# Editing a minibinder against a Saprospirales transcription elongation factor

The target was a transcription elongation factor from a Saprospirales bacterium, possibly a single domain of it.

Target sequence: MKRNPKKEIFDACVKRQEELIDNFTNEIETVEKEMNDRDNMPSQTDHNPAAEQLAMYNELKKELEFLKYEMRVLEELDIEKEYTEVAPGAVVVTDKRTFFVCVSIEEVGISGDKKVFGLSTEAPIYASMKGKKKGEDFQFRSYHYKVLDVY

Starting minibinder, 91 residues: MSSSESSELKIINVGDGKFIVSYSGPLFDEEDREIIREVIEFLIPLMVYLKIAEITVKYVDGEVIIEARDKNGKPVKLSEEYVSRIKSRLR

A model of the two together, with the target as the first chain:
Amino acid sequence: MKRNPKKEIFDACVKRQEELIDNFTNEIETVEKEMNDRDNMPSQTDHNPAAEQLAMYNELKKELEFLKYEMRVLEELDIEKEYTEVAPGAVVVTDKRTFFVCVSIEEVGISGDKKVFGLSTEAPIYASMKGKKKGEDFQFRSYHYKVLDVY
Amino acid sequence: MSSSESSELKIINVGDGKFIVSYSGPLFDEEDREIIREVIEFLIPLMVYLKIAEITVKYVDGEVIIEARDKNGKPVKLSEEYVSRIKSRLR
């Protein structure tokens, strides 16, 4: 089976993470503008919508900081290193899904009509696959996985 | 049978700052509990801000399906960035 280059997988993950950071940045700017517009007008509310906006703003800021932290984790990976066992920075090809052990990233498309999932070492499934080698298997919840390749 | 591999998290805003949270599924261990709690903590402020009355997160055969409805029962489309973060946490 022909491997997808790890750089291709990495670039797809970085692109996805950049999109999320941009989207959350734009959402935060929208909420900030709404909060600033309210401060510039006399209060006429019969309930406290400002508390709802502040809570959302704080949640979005927290999420954005985490996304940026995850981007730094991605950028610090040594994508030139080849692995024989599941570890941070490895690509794990299974009979069900292909994982790239980095940060948690929902499905990204790569060449060959294939899909890859970014996987954080904090994800529960990682504990089941850590240290596994080509030809070994693992179980997570009700699913059995066969490790077809690690690189 | 693949149809037996499903779970569902439902959050309903019942007013006055109160929410009903229910979960059903074949697996519910300590790691699942922590993940579900983190998802709920993200979703509640989102529901308040976007005026969503009900969110349903289904896990069916490896797929995560997210449905949101307003107080009138009409579907609400969540922005892709929110959907992505919910999905990434559930794996």
């Amino acid at each position: 089976m022909k491997r997808n280059p790890k750089k291709e997988i990495f670039d797809a993950c970085v692109k996805r993470q950049e999109e999320l950071i941009d989207n959350f940045t734009n959402e935060i700017e929208t909420v900030e503008k709404e909060m600033n517009d309210r401060d510039n007008m006399p209060s006429q509310t019969d309930h406290n919508p400002a508390a709802e906006q502040l809570a959302m703003y704080n949640e979005l800021k927290k999420e954005l900081e985490f996304l940026k932290y995850e981007m730094r984790v991605l950028e610090e990976l040594d994508i030139e290193k080849e692995y024989t066992e599941v570890a941070p920075g490895a690509v794990v090809v299974t009979d069900k899904r292909t994982f790239f052990v980095c940060v948690s990233i929902e499905e990204v498309g790569i060449s060959g009509d294939k899909k890859v999932f970014g996987l954080s070492t904090e994800a529960p499934i990682y504990a089941s696959m850590k240290g596994k080698k080509k030809g070994e298997d693992f179980q997570f919840r009700s699913y059995h996985y066969k490790v077809l390749d690690v690189y | 049978m693949s149809s037996s591999e499903s779970s569902e998290l439902k959050i309903i805003n019942v007013g006055d700052g109160k929410f009903i949270v229910s979960y059903s599924g074949p697996l519910f261990d300590e790691e699942d509990r922590e993940i579900i709690r983190e998802v709920i903590e993200f979703l509640i402020p989102l529901m308040v801000y976007l005026k969503i009355a009900e969110i349903t997160v289904k896990y069916v055969d490896g797929e995560v399906i997210i449905e949101a409805r307003d107080k009138n029962g009409k579907p609400v489309k969540l922005s892709e960035e929110y959907v992505s973060r919910i999905k990434s946490r559930l794996r």

The site centered on a helical face of the target, where nonpolar F24, M56 and L60 lay among acidic E27, E52, E59 and E63. Target R16, S104, E106, P124 and R141 extended it, and the binder met it mainly with two helices.

All structures and changes in binding described here were predicted, not measured. Each mutant was made from, and compared with, the best design so far, called the parent.

## The binder's tail and second helix

The mutant E41R with R91V was predicted to weaken binding. E41, in the first helix, had only grazed target E59. The terminal R91 had formed a salt bridge with target E106, hydrogen-bonded to the I105 backbone and rested on F117, though near the like-charged R97. Valine cannot make those polar side-chain contacts, but the mutant could not be placed reliably, and neither edit was tested alone.

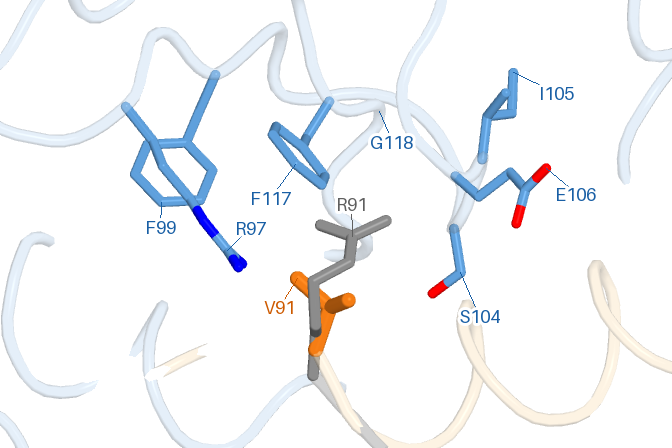
R91V near target R97, I105, E106 and F117, with the old side chain gray, the new one orange and target residues blue. These views use one predicted model apiece and draw its polar contacts as dashes; some don't hold up in repeat predictions, and the text doesn't count them.

E63I with S88G was inferior by the score, and its pose was uncertain. Binder E63, on a strand, had brushed target R97, while S88 in the second helix had made a backbone hydrogen bond to target S104. Glycine may have loosened the helix, though the isoleucine could also have contributed.

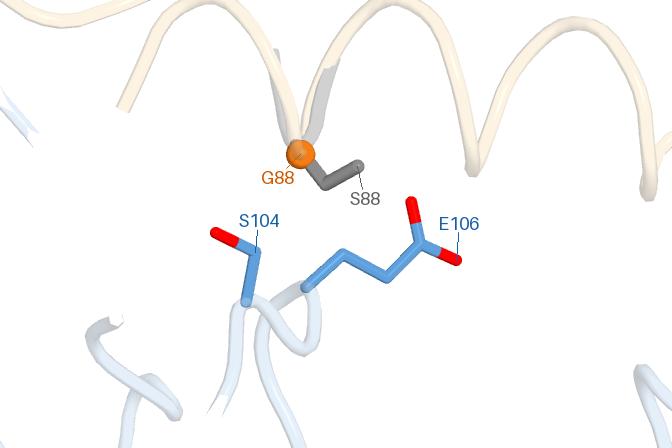
S88G beside target S104 and E106.

R85A was computed to be unfavorable, with no dependable pose. From the second helix, R85 had lain against target F24 and L67 and formed salt bridges with target E63 and E70. Arginine probably suited this spot by combining a long aliphatic stem with a charged tip, and alanine offers neither.

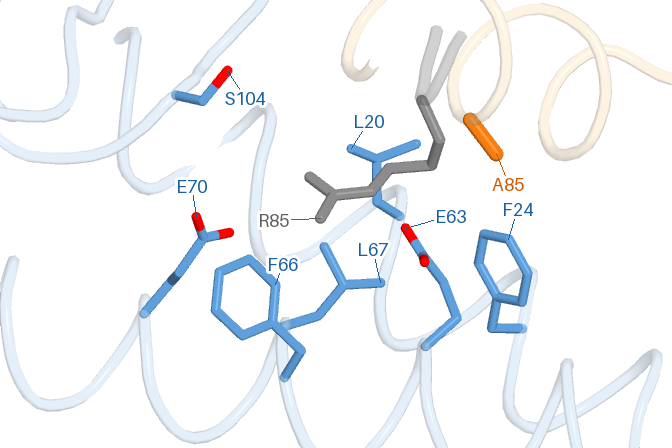
R85A among target F24, E63, L67 and E70.

E31N with Y82R was predicted to be harmful. Binder E31, in the first helix, had touched target P124. Y82, in the second, had covered target F24, M56 and L60 and hydrogen-bonded to E27. Putting a charge into that nonpolar patch was a plausible cost, but the paired edits and an unresolved pose left the cause open.

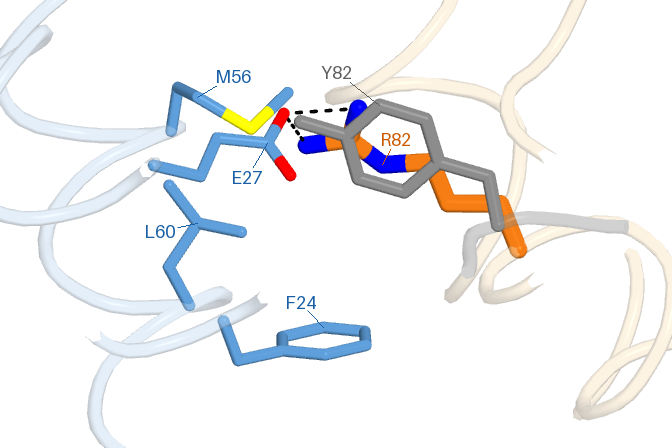
Y82R with target F24, E27, M56 and L60.

S88A was predicted to strengthen binding greatly and became the parent. The backbone hydrogen bond to target S104 gave way to packing against that residue, and binder E80 came near the like-charged target E106. These contacts hardly explained so large a gain. Alanine favors helices more than serine or glycine does, so it may have steadied this segment while fitting a small space.

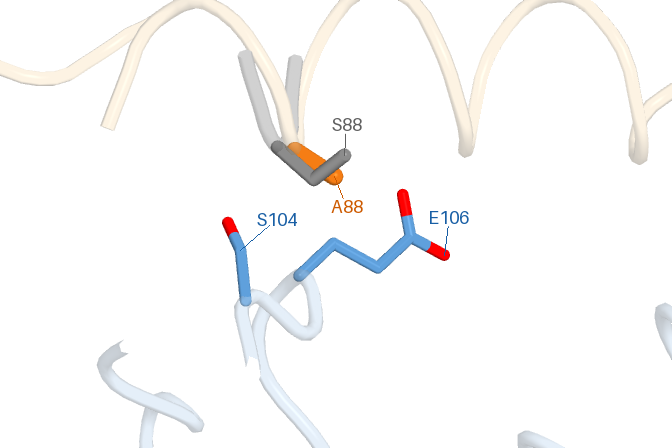
S88A next to target S104 and E106.

## Around the target's helical face and its rim

E31D with F42W was far inferior by the score. The shorter D31 scarcely reached target P124. In the first helix, F42 had packed against target E63, whereas W42 leaned on target F24 instead. The larger ring may have fitted poorly, although its effect could not be separated from that of D31.

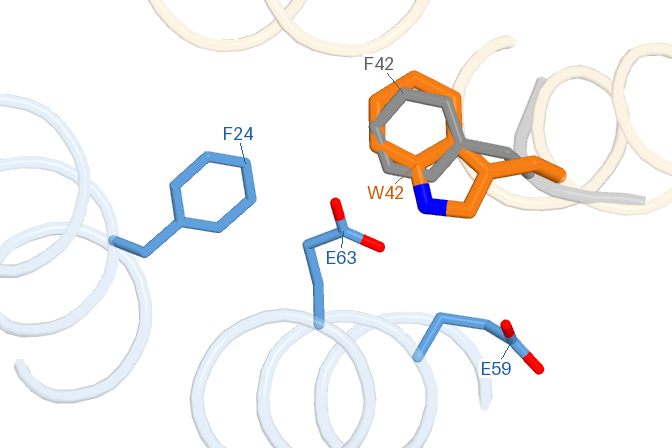
F42W with target F24, E59 and E63.

R89A was predicted to weaken binding sharply, and no trustworthy pose emerged. R89, in the second helix, had formed a salt bridge with target E63. Since the edit stood alone, the result suggested that this acidic spot needed the arginine even with R85 present.

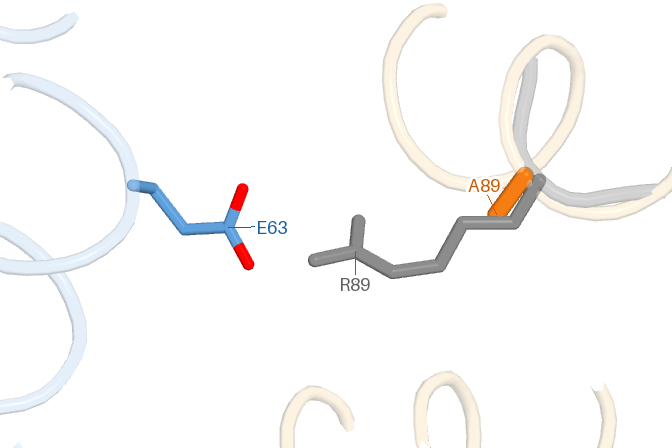
R89A opposite target E63.

Y82F was computed to be unfavorable. The ring still packed against target F24, E27, M56 and L60, but the hydrogen bond to E27 was gone. Only the hydroxyl had been removed, which implied that this bond added something beyond the ring's packing.

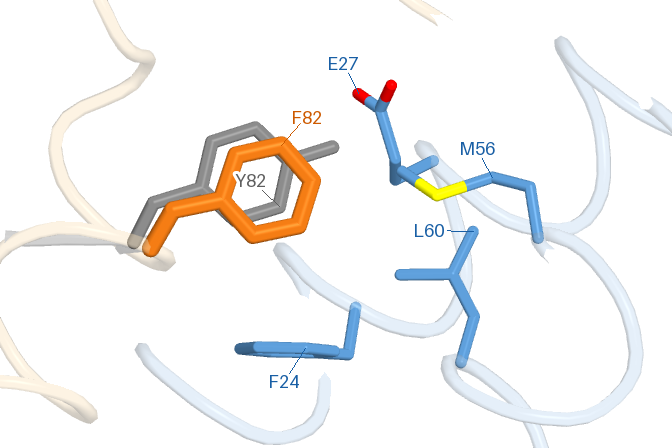
Y82F against target F24, E27, M56 and L60.

D32E was predicted to be harmless but no real help, so the parent stayed. The longer acid in the first helix kept the salt bridge to target R141 and also reached P124. Binder E5 gained a salt bridge to R141, and binder F42 met target F24, yet the extra contacts brought no clear benefit.

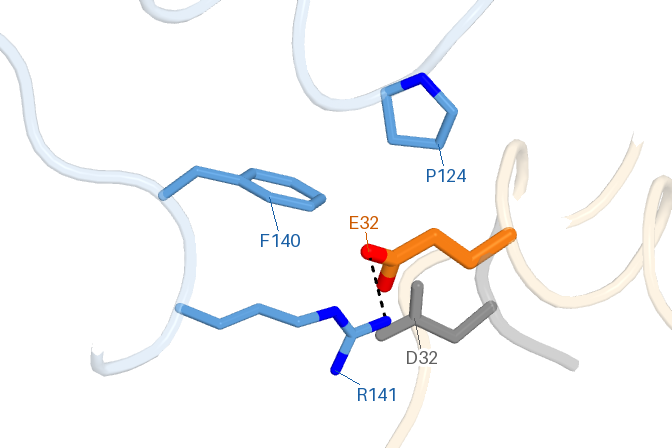
D32E near target P124 and R141.

E31S with E81F was superior by the score, and both edits were carried forward. S31 made only glancing contact with target P124 and R141. In the second helix, E81 had packed on target N23 and F24 with its charge close to E27, whereas F81 packed on all of them without that repulsion. This seemed the likelier source of the gain, though no mutant isolated it.

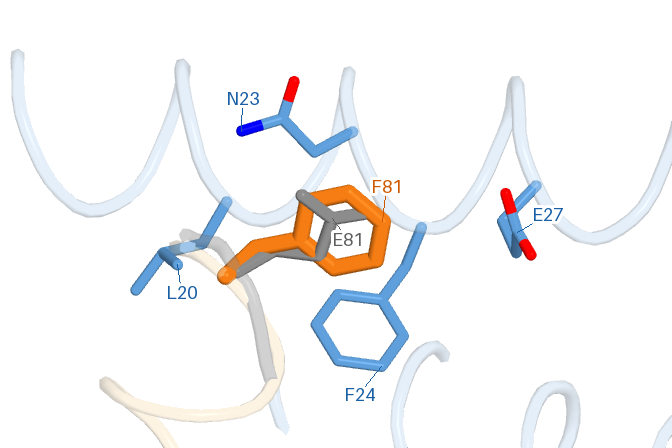
E81F with target L20, N23, F24 and E27.

L46M with R85K was predicted to be very harmful, and the binder's placement became doubtful. L46, in the first helix, had rested on target M56. Lysine preserved the charge at 85 but lacks the broad guanidinium group that had bridged target E63 and E70. That loss, the more flexible methionine, or both could have been responsible.

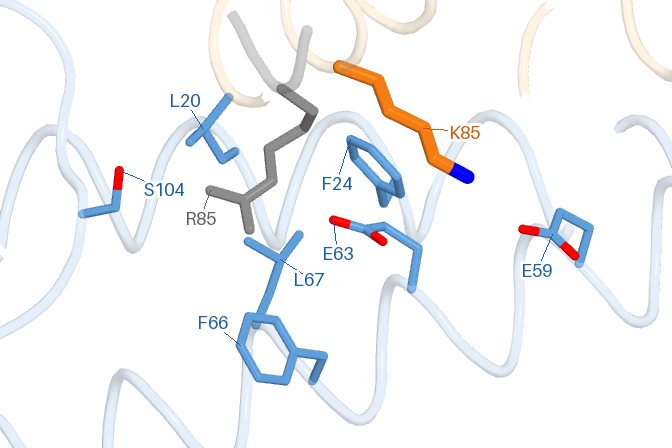
R85K among target F24, E59, E63 and L67.

## The binder's first helix and the loops

F42Q was computed to be strongly unfavorable. F42 had packed along target E59 and E63, but glutamine held no lasting contact and the binder shifted. Binder P45 left target E59, and binder Y49 lost target V31 and E34. New contacts from binder L27 and Y59 around target R141 and Y143 did not compensate. The ring apparently helped set the whole pose.

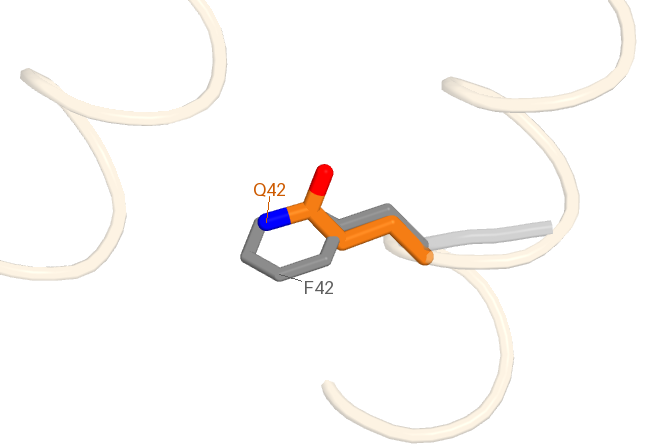
F42Q, with the old binder laid onto the new pose and no target residue near enough to draw.

F42Y was also far inferior by the score. Tyrosine only skimmed target F24 and E63, losing the packing on E59 and E63. Taken with the glutamine and tryptophan mutants, this suggested a snug site suited to a plain nonpolar ring, with little tolerance even for a hydroxyl.

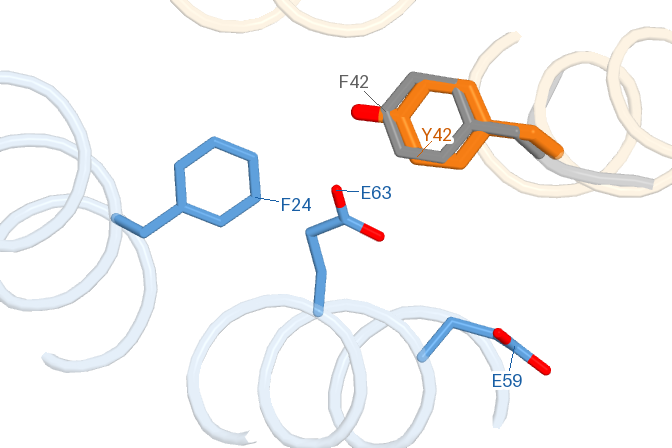
Target F24, E59 and E63 around F42Y.

D29A with K51E, both in loops, was predicted to weaken binding. Position 29 had no persistent target contact before or after. K51 had formed a salt bridge with target E52, while E51 found no stable partner. Reversing the charge beside an acid was the more likely cause.

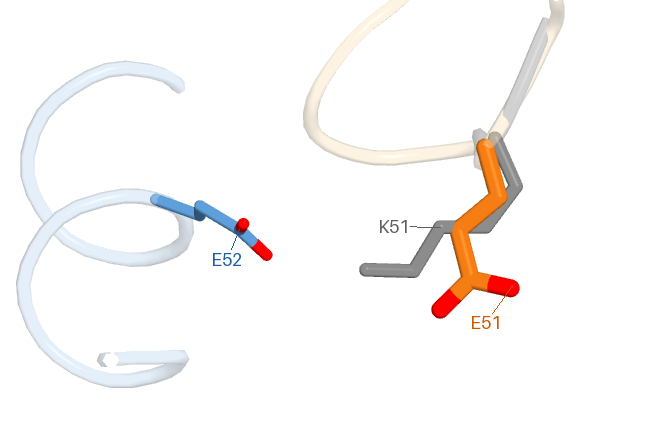
K51E opposite target E52.

G62S with A88R was computed to be highly unfavorable and gave no reliable pose. G62, in a loop, had made a backbone hydrogen bond to target R97, and A88 had lightly touched target S104. Serine may have strained the loop, or arginine may have crowded the space at 88.

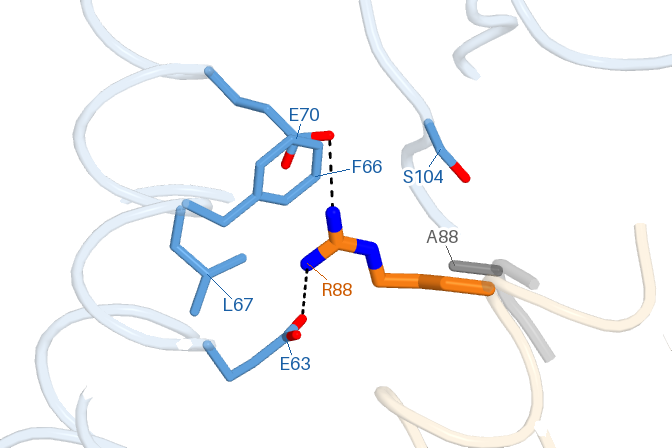
A88R with target E63, F66, L67, E70 and S104.

V48A with L50Y, both in the first helix, was predicted to strengthen binding and became the parent. A48 packed on target E52 as valine had. L50 had lacked a steady contact, but Y50 reached target M56 and hydrogen-bonded to E27. Binder F42 gained target F24 and binder R91 bonded to the target I105 backbone, while Y82 lost its packing on E27. The new tyrosine plausibly helped by serving both a nonpolar and an acidic neighbor, although it was never tested alone.

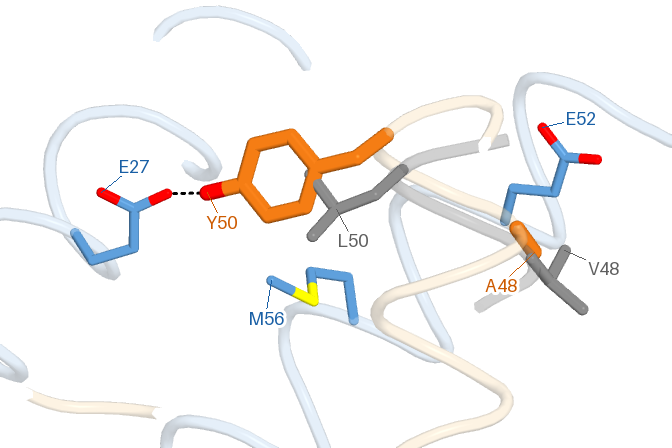
V48A and L50Y with target E27, E52 and M56.

S3A with D32N was computed to be about neutral and was not kept. A3, in the opening loop, lost the backbone hydrogen bond to target S142, and N32 traded the salt bridge with target R141 for a faint touch. As with D32E, this rim of the site seemed to matter little.

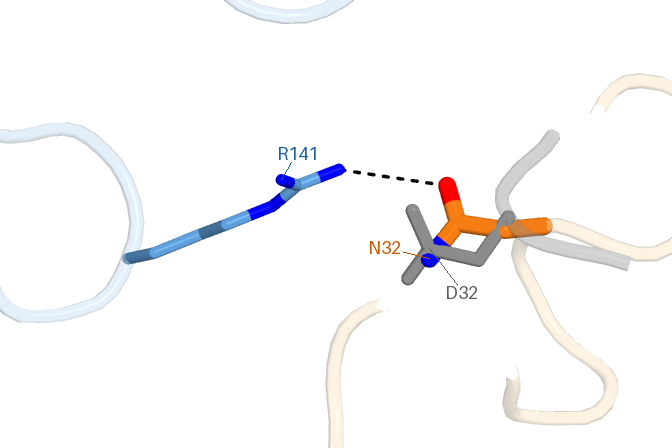
D32N beside target R141.

A48H with Y49L was predicted to be severely harmful. H48 hardly met target E52. Y49 had spanned target V31, Q53 and M56 and hydrogen-bonded to E34, but leucine retained only M56. Binder Y50 also lost target E27 and M56, and K51 lost its salt bridge to E52. The end of the first helix seemed to depend on these contacts together, though either edit could have disturbed them.

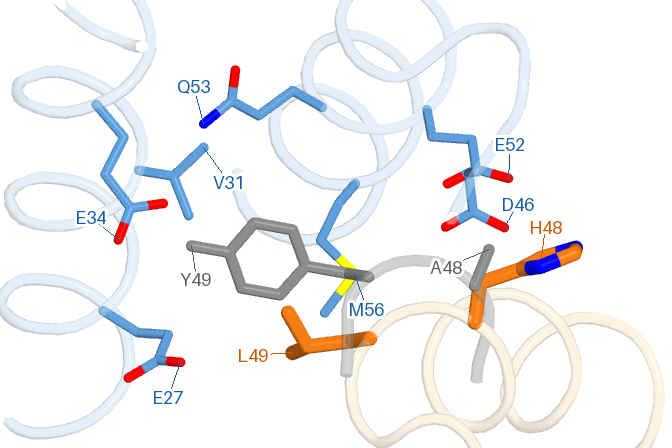
Y49L and A48H with target E27, V31, E34, E52, Q53 and M56.

## The whole interface

The best design carried E31S, V48A, L50Y, E81F and A88 in place of the original serine. It was far superior to the start by the score, and its interface was predicted with confidence.

Final sequence: MSSSESSELKIINVGDGKFIVSYSGPLFDESDREIIREVIEFLIPLMAYYKIAEITVKYVDGEVIIEARDKNGKPVKLSEFYVSRIKARLR

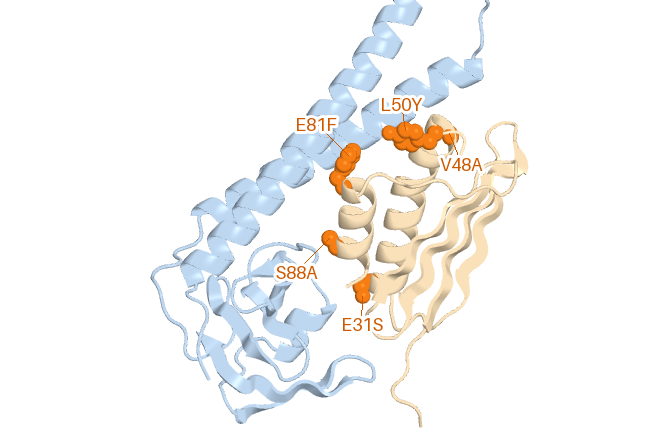
The final complex, with the target pale blue, the binder pale orange and side chains that differ from the start as orange spheres.

The predictions favored aromatic rings over the target's nonpolar patch and polar partners for the acids around it. Tyrosine at binder 82 covered target F24, M56 and L60 while bonding to E27. Tyrosines at binder 49 and 50 similarly joined M56 to E34 and E27, and phenylalanine at 81 lay over F24, though the evidence for these came from paired edits. Binder 42 preferred phenylalanine to every alternative tried.

Arginines at binder 85 and 89 were favored opposite target E63, with R85 also reaching E70, and lysine at 51 appeared to suit target E52. Alanine did best at binder 88, beside target S104, while binder 32 tolerated change.

The predictions argued against shortening those arginines, altering the ring at 42 or removing the hydroxyl at 82. Less directly, they disfavored acids facing target E27 or E52, a smaller side chain at binder 49, and glycine or a bulky residue at binder 88.